The target is a bacterial hydrogenase maturation factor.

Target sequence: MCLAIPAKITEIKNDSLATVDILGVTRDIALDLTPNAGVGDFVLVHAGFAIEVVDPEYAQETIDLVKQFPELIGAELPSAEVSAREETLR

Starting minibinder sequence: HPSDARVRAALDRILALMEENGPGGFERQRERVLRRYPDPRVQERIERLFRRMSRRFERVLRRLRERRRQ

All structures and binding outcomes here are computed predictions, not laboratory measurements.

## Design 1: Leu11Val, Arg32Ile, Arg36Gly

In the starting binder, Leu11 rests against target Leu33, Arg36 forms a salt bridge with target Glu71, and Arg32 has no stable partner. With all three changed, the design scores far below the parent sequence. It cannot be placed reliably on the target, so any explanation is tentative, but glycine both removes the charge and tends to destabilize helices.

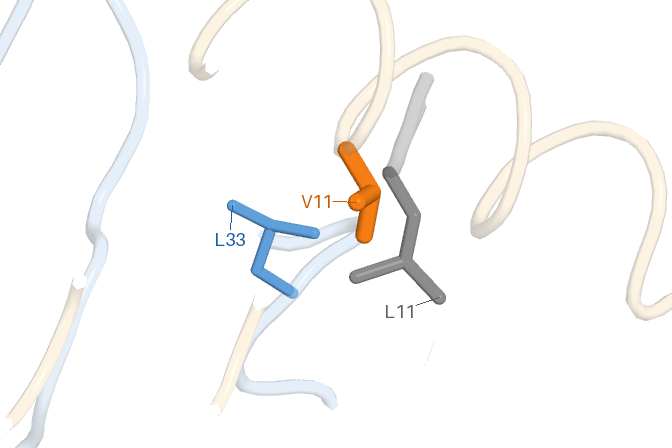
Leu11Val beside target Leu33, with the old side chain in gray, the new one in orange and target residues in blue. Only one of the repeated predictions is pictured each time, with dashes for its possible hydrogen bonds; the discussion ignores those that don't recur across predictions.

## Design 2: Arg56Gln, Phe57Trp, Val60Ala

On the binder's third helix, Arg56 lies against target Leu44 and Tyr58 and pairs with Glu52 and Asp55. Phe57 touches target His46, and Val60 meets target Ile51 and Glu52. The changed design scores below the parent sequence.

Trp57 and Ala60 keep the same partners. Gln56 retains the packing, adds target Val54 and hydrogen-bonds to Glu52, but a neutral amide cannot form salt bridges, which may account for the drop.

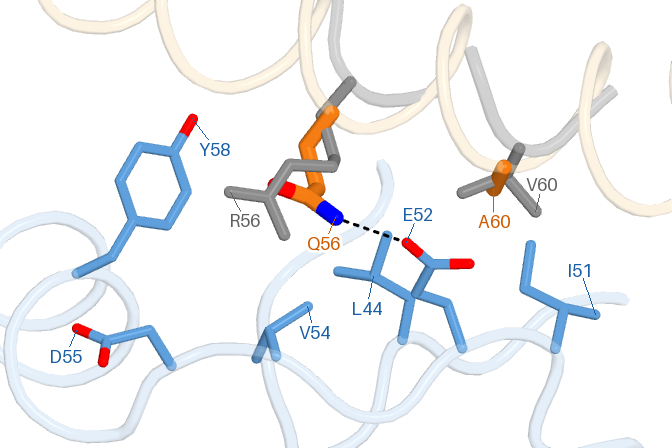
Arg56Gln and Val60Ala with target Leu44, Ile51, Glu52, Asp55 and Tyr58.

## Design 3: Arg32Lys, Arg36Gln, Arg56Gln

Three binder arginines change: the unengaged Arg32, Arg36 opposite target Glu71, and Arg56 opposite target Glu52 and Asp55. The result scores below the parent sequence. Lys32 stays free, and the glutamines preserve the packing but lose the salt bridges. This acidic surface seems to reward positive charge as well as fit.

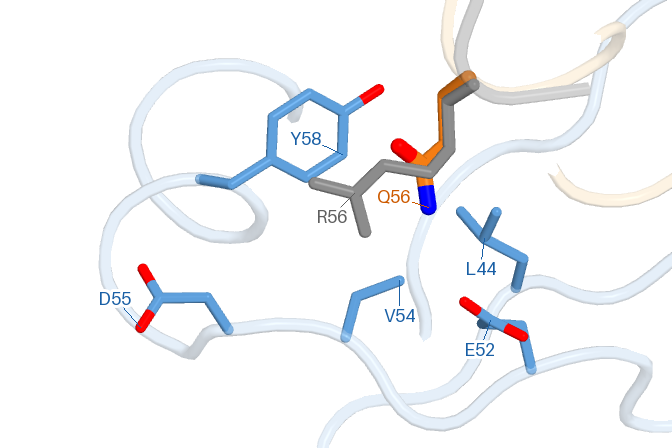
Arg56Gln among target Leu44, Glu52, Asp55 and Tyr58.

## Design 4: Leu11Phe, Gly25Ser, Arg52Glu

Binder Leu11 contacts target Leu33, Gly25 grazes target Cys2, and Arg52 leans on target Tyr58 while pairing with Glu61. Together, these changes score far below the parent sequence.

Ser25 gains a hydrogen bond to the backbone of target Met1, but Phe11 hardly meets target Leu33. Glu52 still touches target Tyr58, yet puts a negative charge near Glu61. Repulsion and poorer packing could both contribute.

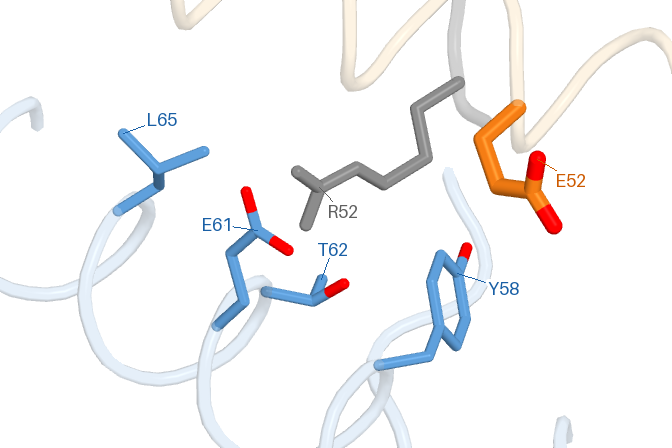
Arg52Glu with target Tyr58, Glu61, Thr62 and Leu65.

## Design 5: Val7Ser, Tyr37Arg, Val60Glu

Binder Val7 brushes target Asp32 and Leu33, the loop residue Tyr37 lies against target Phe69 and Glu71, and Val60 covers target Ile51 and Glu52. This design scores far below the parent sequence and has no dependable bound structure. One suspect is Glu60, which would bring an acid to a site offering a hydrophobic side chain and another acid.

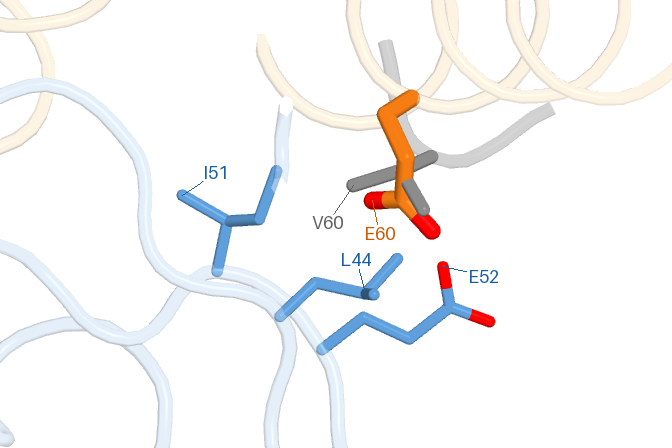
Val60Glu near target Leu44, Ile51 and Glu52.

## Design 6: Leu64Val

Leu64, late in the binder's third helix, makes only glancing contact with target Ile51. Valine here scores below the parent sequence. It has no lasting contact with the target, and binder Arg67 stops resting on target Leu33. Leucine's longer reach, or its greater preference for helices, may keep this end seated.

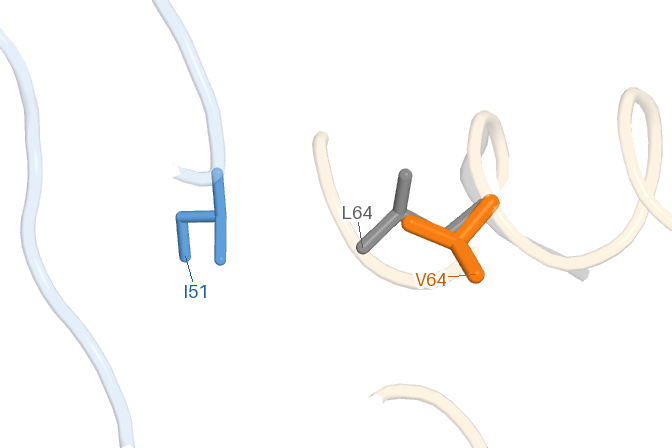
Leu64Val beside target Ile51.

## Design 7: Val33Leu

The binder's Val33, on the second helix, touches target Leu72. With leucine in its place, the design scores above the parent sequence, and the change is carried forward.

The new side chain reaches target Phe69 and Glu71 as well as Leu72, and binder Arg32 gains a hydrogen bond to the Glu71 backbone. The extra carbon probably fills space that valine leaves open.

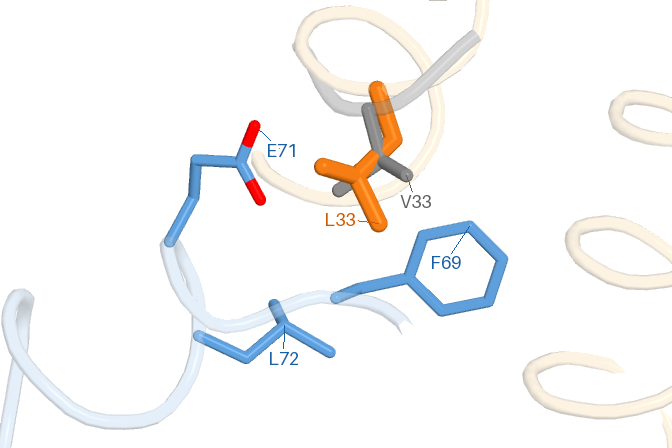
Binder Val33Leu with target Phe69, Glu71 and Leu72.

## Design 8: His1Gly, Arg52Lys, Met53Ile

Binder His1 has no regular partner, Arg52 engages target Tyr58 and Glu61, and Met53 sits on target Leu3. The combination scores above the parent sequence and replaces it.

Lys52 keeps the salt bridge and lies along target Tyr58, Glu61 and Thr62. Ile53 still meets target Leu3, and Gly1 stays free. Closer packing by lysine may help, though its effect cannot be separated from the other changes.

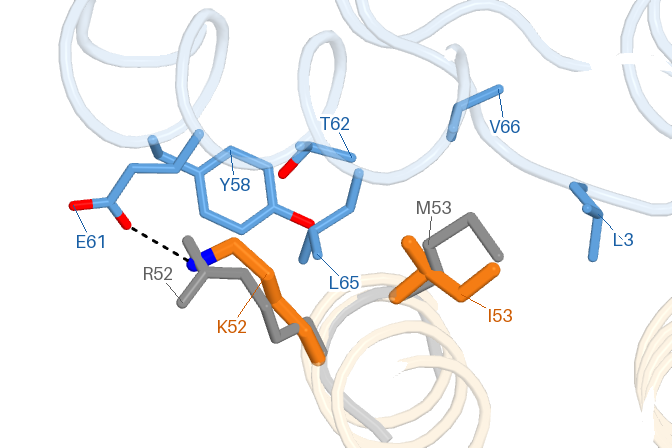
Arg52Lys and Met53Ile with target Leu3, Tyr58, Glu61 and Thr62.

## Design 9: Tyr37Val, Val42Tyr, Arg56Ser

Binder Tyr37 and Val42 both contact target Phe69, while Arg56 spans target Leu44, Tyr58 and Glu52. The design scores far below the parent sequence, and its position on the target is uncertain. Swapping large and small residues around Phe69 may spoil the fit, and serine has neither arginine's reach nor its charge.

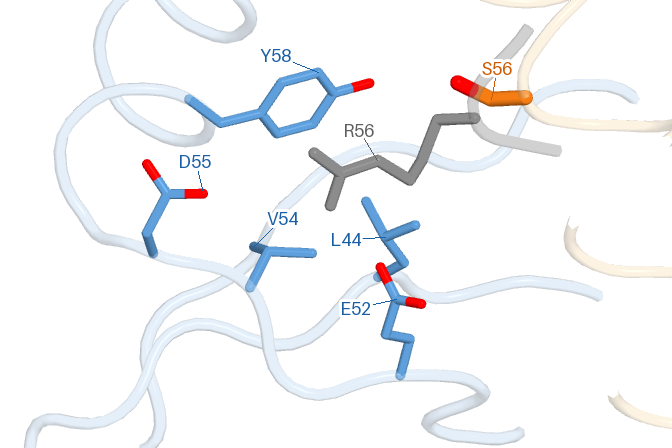
Arg56Ser overlaid on the parent's pose, with target Leu44, Glu52, Asp55 and Tyr58.

## Design 10: Leu11Ile

Binder Leu11, which rests on target Leu33, becomes its isomer. Isoleucine scores below the parent sequence. It still touches target Leu33, but binder Ile14, Leu17 and Lys52 lose packing against target His46, Ala47 and Glu61, respectively. Branching next to the backbone may shift how the first helix sits.

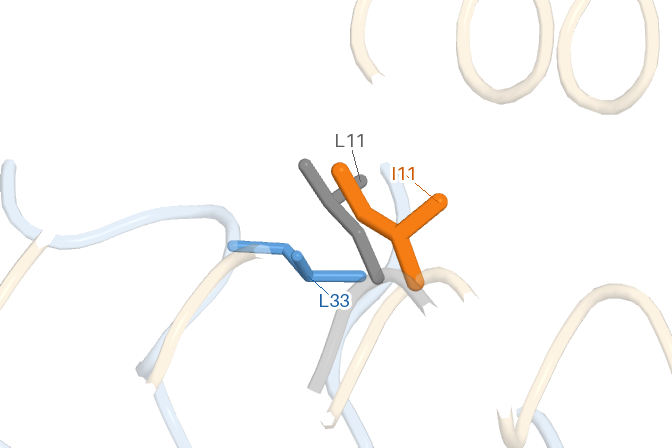
Leu11Ile beside target Leu33.

## Design 11: Leu49Phe, Arg56Tyr, Leu64Ser

Binder Leu49 nestles among target Leu65, Val66 and Phe69, Arg56 pairs with target Glu52, and Leu64 skims target Ile51. Changing them gives a design that scores far below the parent sequence, with no trustworthy arrangement to inspect. Crowding at 49, lost charge at 56 and shorter reach at 64 are all plausible causes.

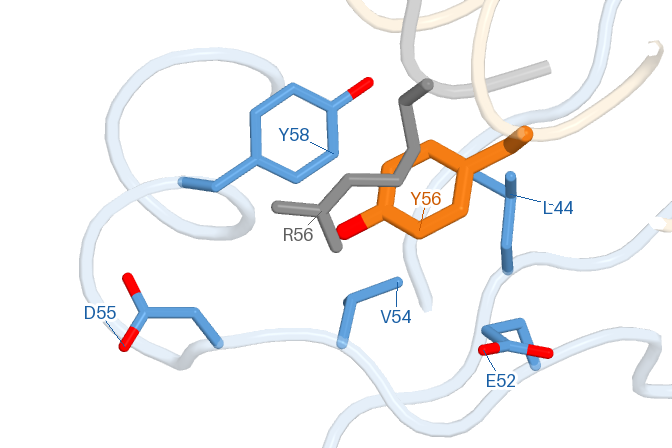
Arg56Tyr among target Leu44, Glu52, Asp55 and Tyr58.

## Design 12: Arg13Met, Arg28Lys, Tyr37Trp

Binder Arg13 lies against target Phe49, Arg28 is unengaged, and Tyr37 touches target Phe69 and hydrogen-bonds to Glu71. The design scores about level with the parent sequence, which stays in place.

Met13 keeps the contact with target Phe49, and Lys28 remains free. Trp37 holds target Phe69 but lets go of Glu71, suggesting that aromatic packing matters more here than the hydrogen bond.

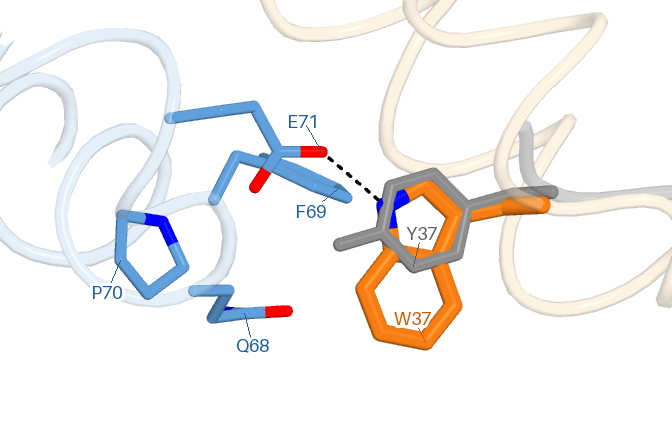
Tyr37Trp with target Gln68, Phe69, Pro70 and Glu71.

## Design 13: Arg28Tyr, Arg56Tyr, Val60Phe

Aromatic residues replace the binder's free Arg28, Arg56 at target Leu44, Tyr58 and Glu52, and Val60 at target Ile51 and Glu52. This set scores far below the parent sequence. No convincing complex emerges, but rings on successive helical turns may be too bulky here, and tyrosine cannot supply the salt bridge.

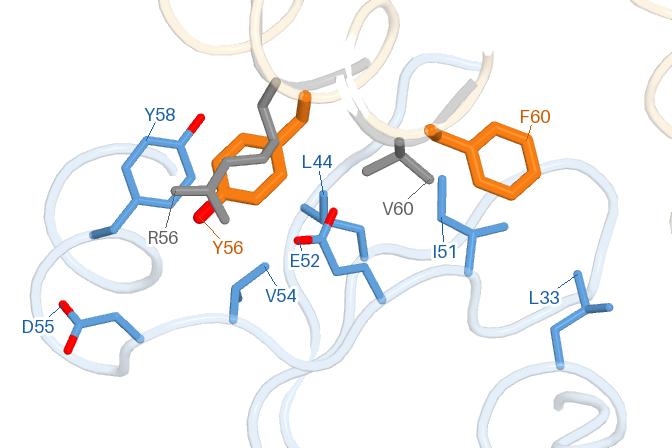
Arg56Tyr and Val60Phe with target Leu44, Ile51, Glu52 and Tyr58.

## Design 14: Gly25Leu, Arg32Tyr, Val60Trp

Binder Gly25 and Arg32 lightly touch target Cys2 and Glu71, respectively, and Val60 sits on target Ile51 and Glu52. The design scores far below the parent sequence.

Leu25 grazes target Cys2 and His46, Tyr32 meets target Glu71, and Trp60 contacts target Ile51 and hydrogen-bonds to its backbone. However, binder Ile14 loses target Leu33 and Ile51, and Arg67 no longer rests on that leucine. Tryptophan may be wedging the first helix away.

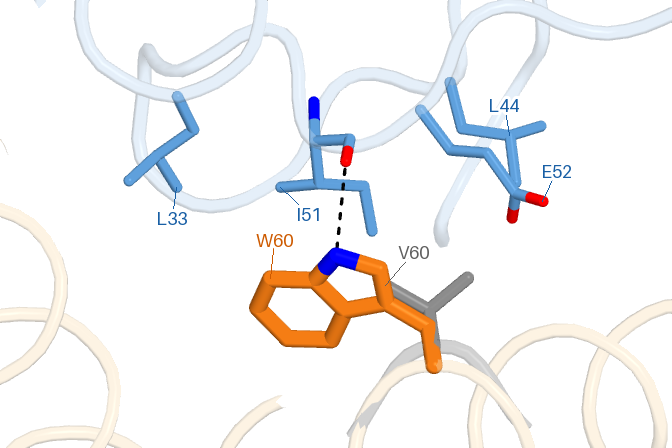
Val60Trp with target Leu33, Leu44, Ile51 and Glu52.

## Design 15: Asn21Val, Arg45Asn, Lys52Leu

Binder Asn21 brushes target Cys2, Arg45 hydrogen-bonds to target Gln68, and Lys52 lies on target Tyr58 and Thr62 while pairing with Glu61. The design scores above the parent sequence, so all three changes are kept.

Val21 makes only light contacts. Asn45 keeps the hydrogen bond and adds target Leu65. Leu52 rests against target Tyr58 and Glu61, with a backbone hydrogen bond to Tyr58, while binder Arg48 takes over the salt bridge to Glu61. That handover may be why position 52 can give up its charge, although no change is tested alone.

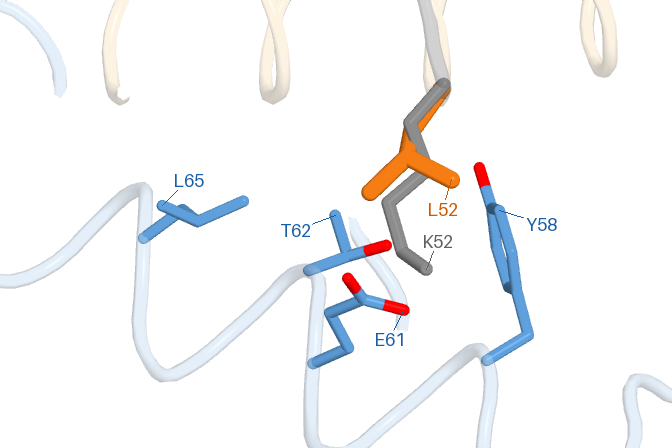
Lys52Leu with target Tyr58, Glu61, Thr62 and Leu65.

## Design 16: Tyr37Met, Leu64Val, Arg67Val

Binder Tyr37 contacts target Phe69 and Glu71, Leu64 just reaches target Ile51, and Arg67 touches target Leu33 and hydrogen-bonds to its backbone. The result scores far below the parent sequence.

Met37 keeps only target Phe69, and neither valine engages the target. The first helix also trades contacts, with binder Ala10 and Ile14 leaving target Leu33. Loosening the end of the third helix may disturb this shared patch.

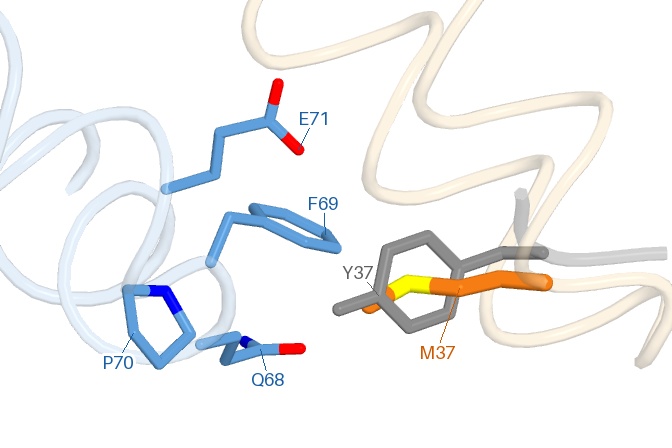
Tyr37Met with target Gln68, Phe69, Pro70 and Glu71.

## What the predictions favor

Design 15 is the best overall and scores far above the start, with a confidently predicted interface. It carries His1Gly, Asn21Val, Val33Leu, Arg45Asn, Arg52Leu and Met53Ile.

Final sequence: GPSDARVRAALDRILALMEEVGPGGFERQRERLLRRYPDPRVQENIERLFRLISRRFERVLRRLRERRRQ

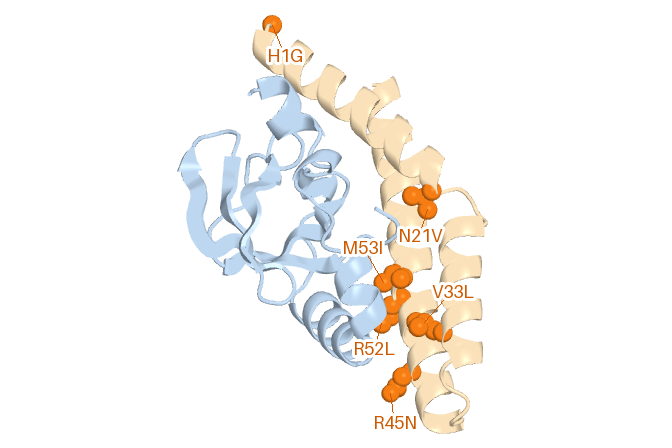
The final complex, with the target in pale blue, the binder in pale orange and side chains that differ from the start as orange spheres.

The predictions favor closely fitted hydrophobic side chains. Single changes give the clearest evidence, and each favors leucine on the binder: at 11 against target Leu33, at 33 against target Phe69 and Leu72, and at 64 near target Ile51. Binder Ile14 and Val60 cover target Ile51, Ile53 meets target Leu3, and Leu49 and an aromatic residue at 37 lie against target Phe69.

Around this packing, the modelled interface pairs binder arginines with target acids: Arg6 with Asp32, Arg36 with Glu71, Arg48 with Glu61, Arg56 with Glu52 and Asp55, and Arg63 with Glu52. Binder Arg67 holds the backbone of target Leu33, and binder position 52 can be either positive or hydrophobic against target Tyr58.

The predictions argue against isoleucine at binder position 11 and valine at 64. With less certainty, since these changes come in groups, they also disfavor removing Arg36, Arg56 or Arg67, placing acids at 52 or 60, and putting large rings at 60.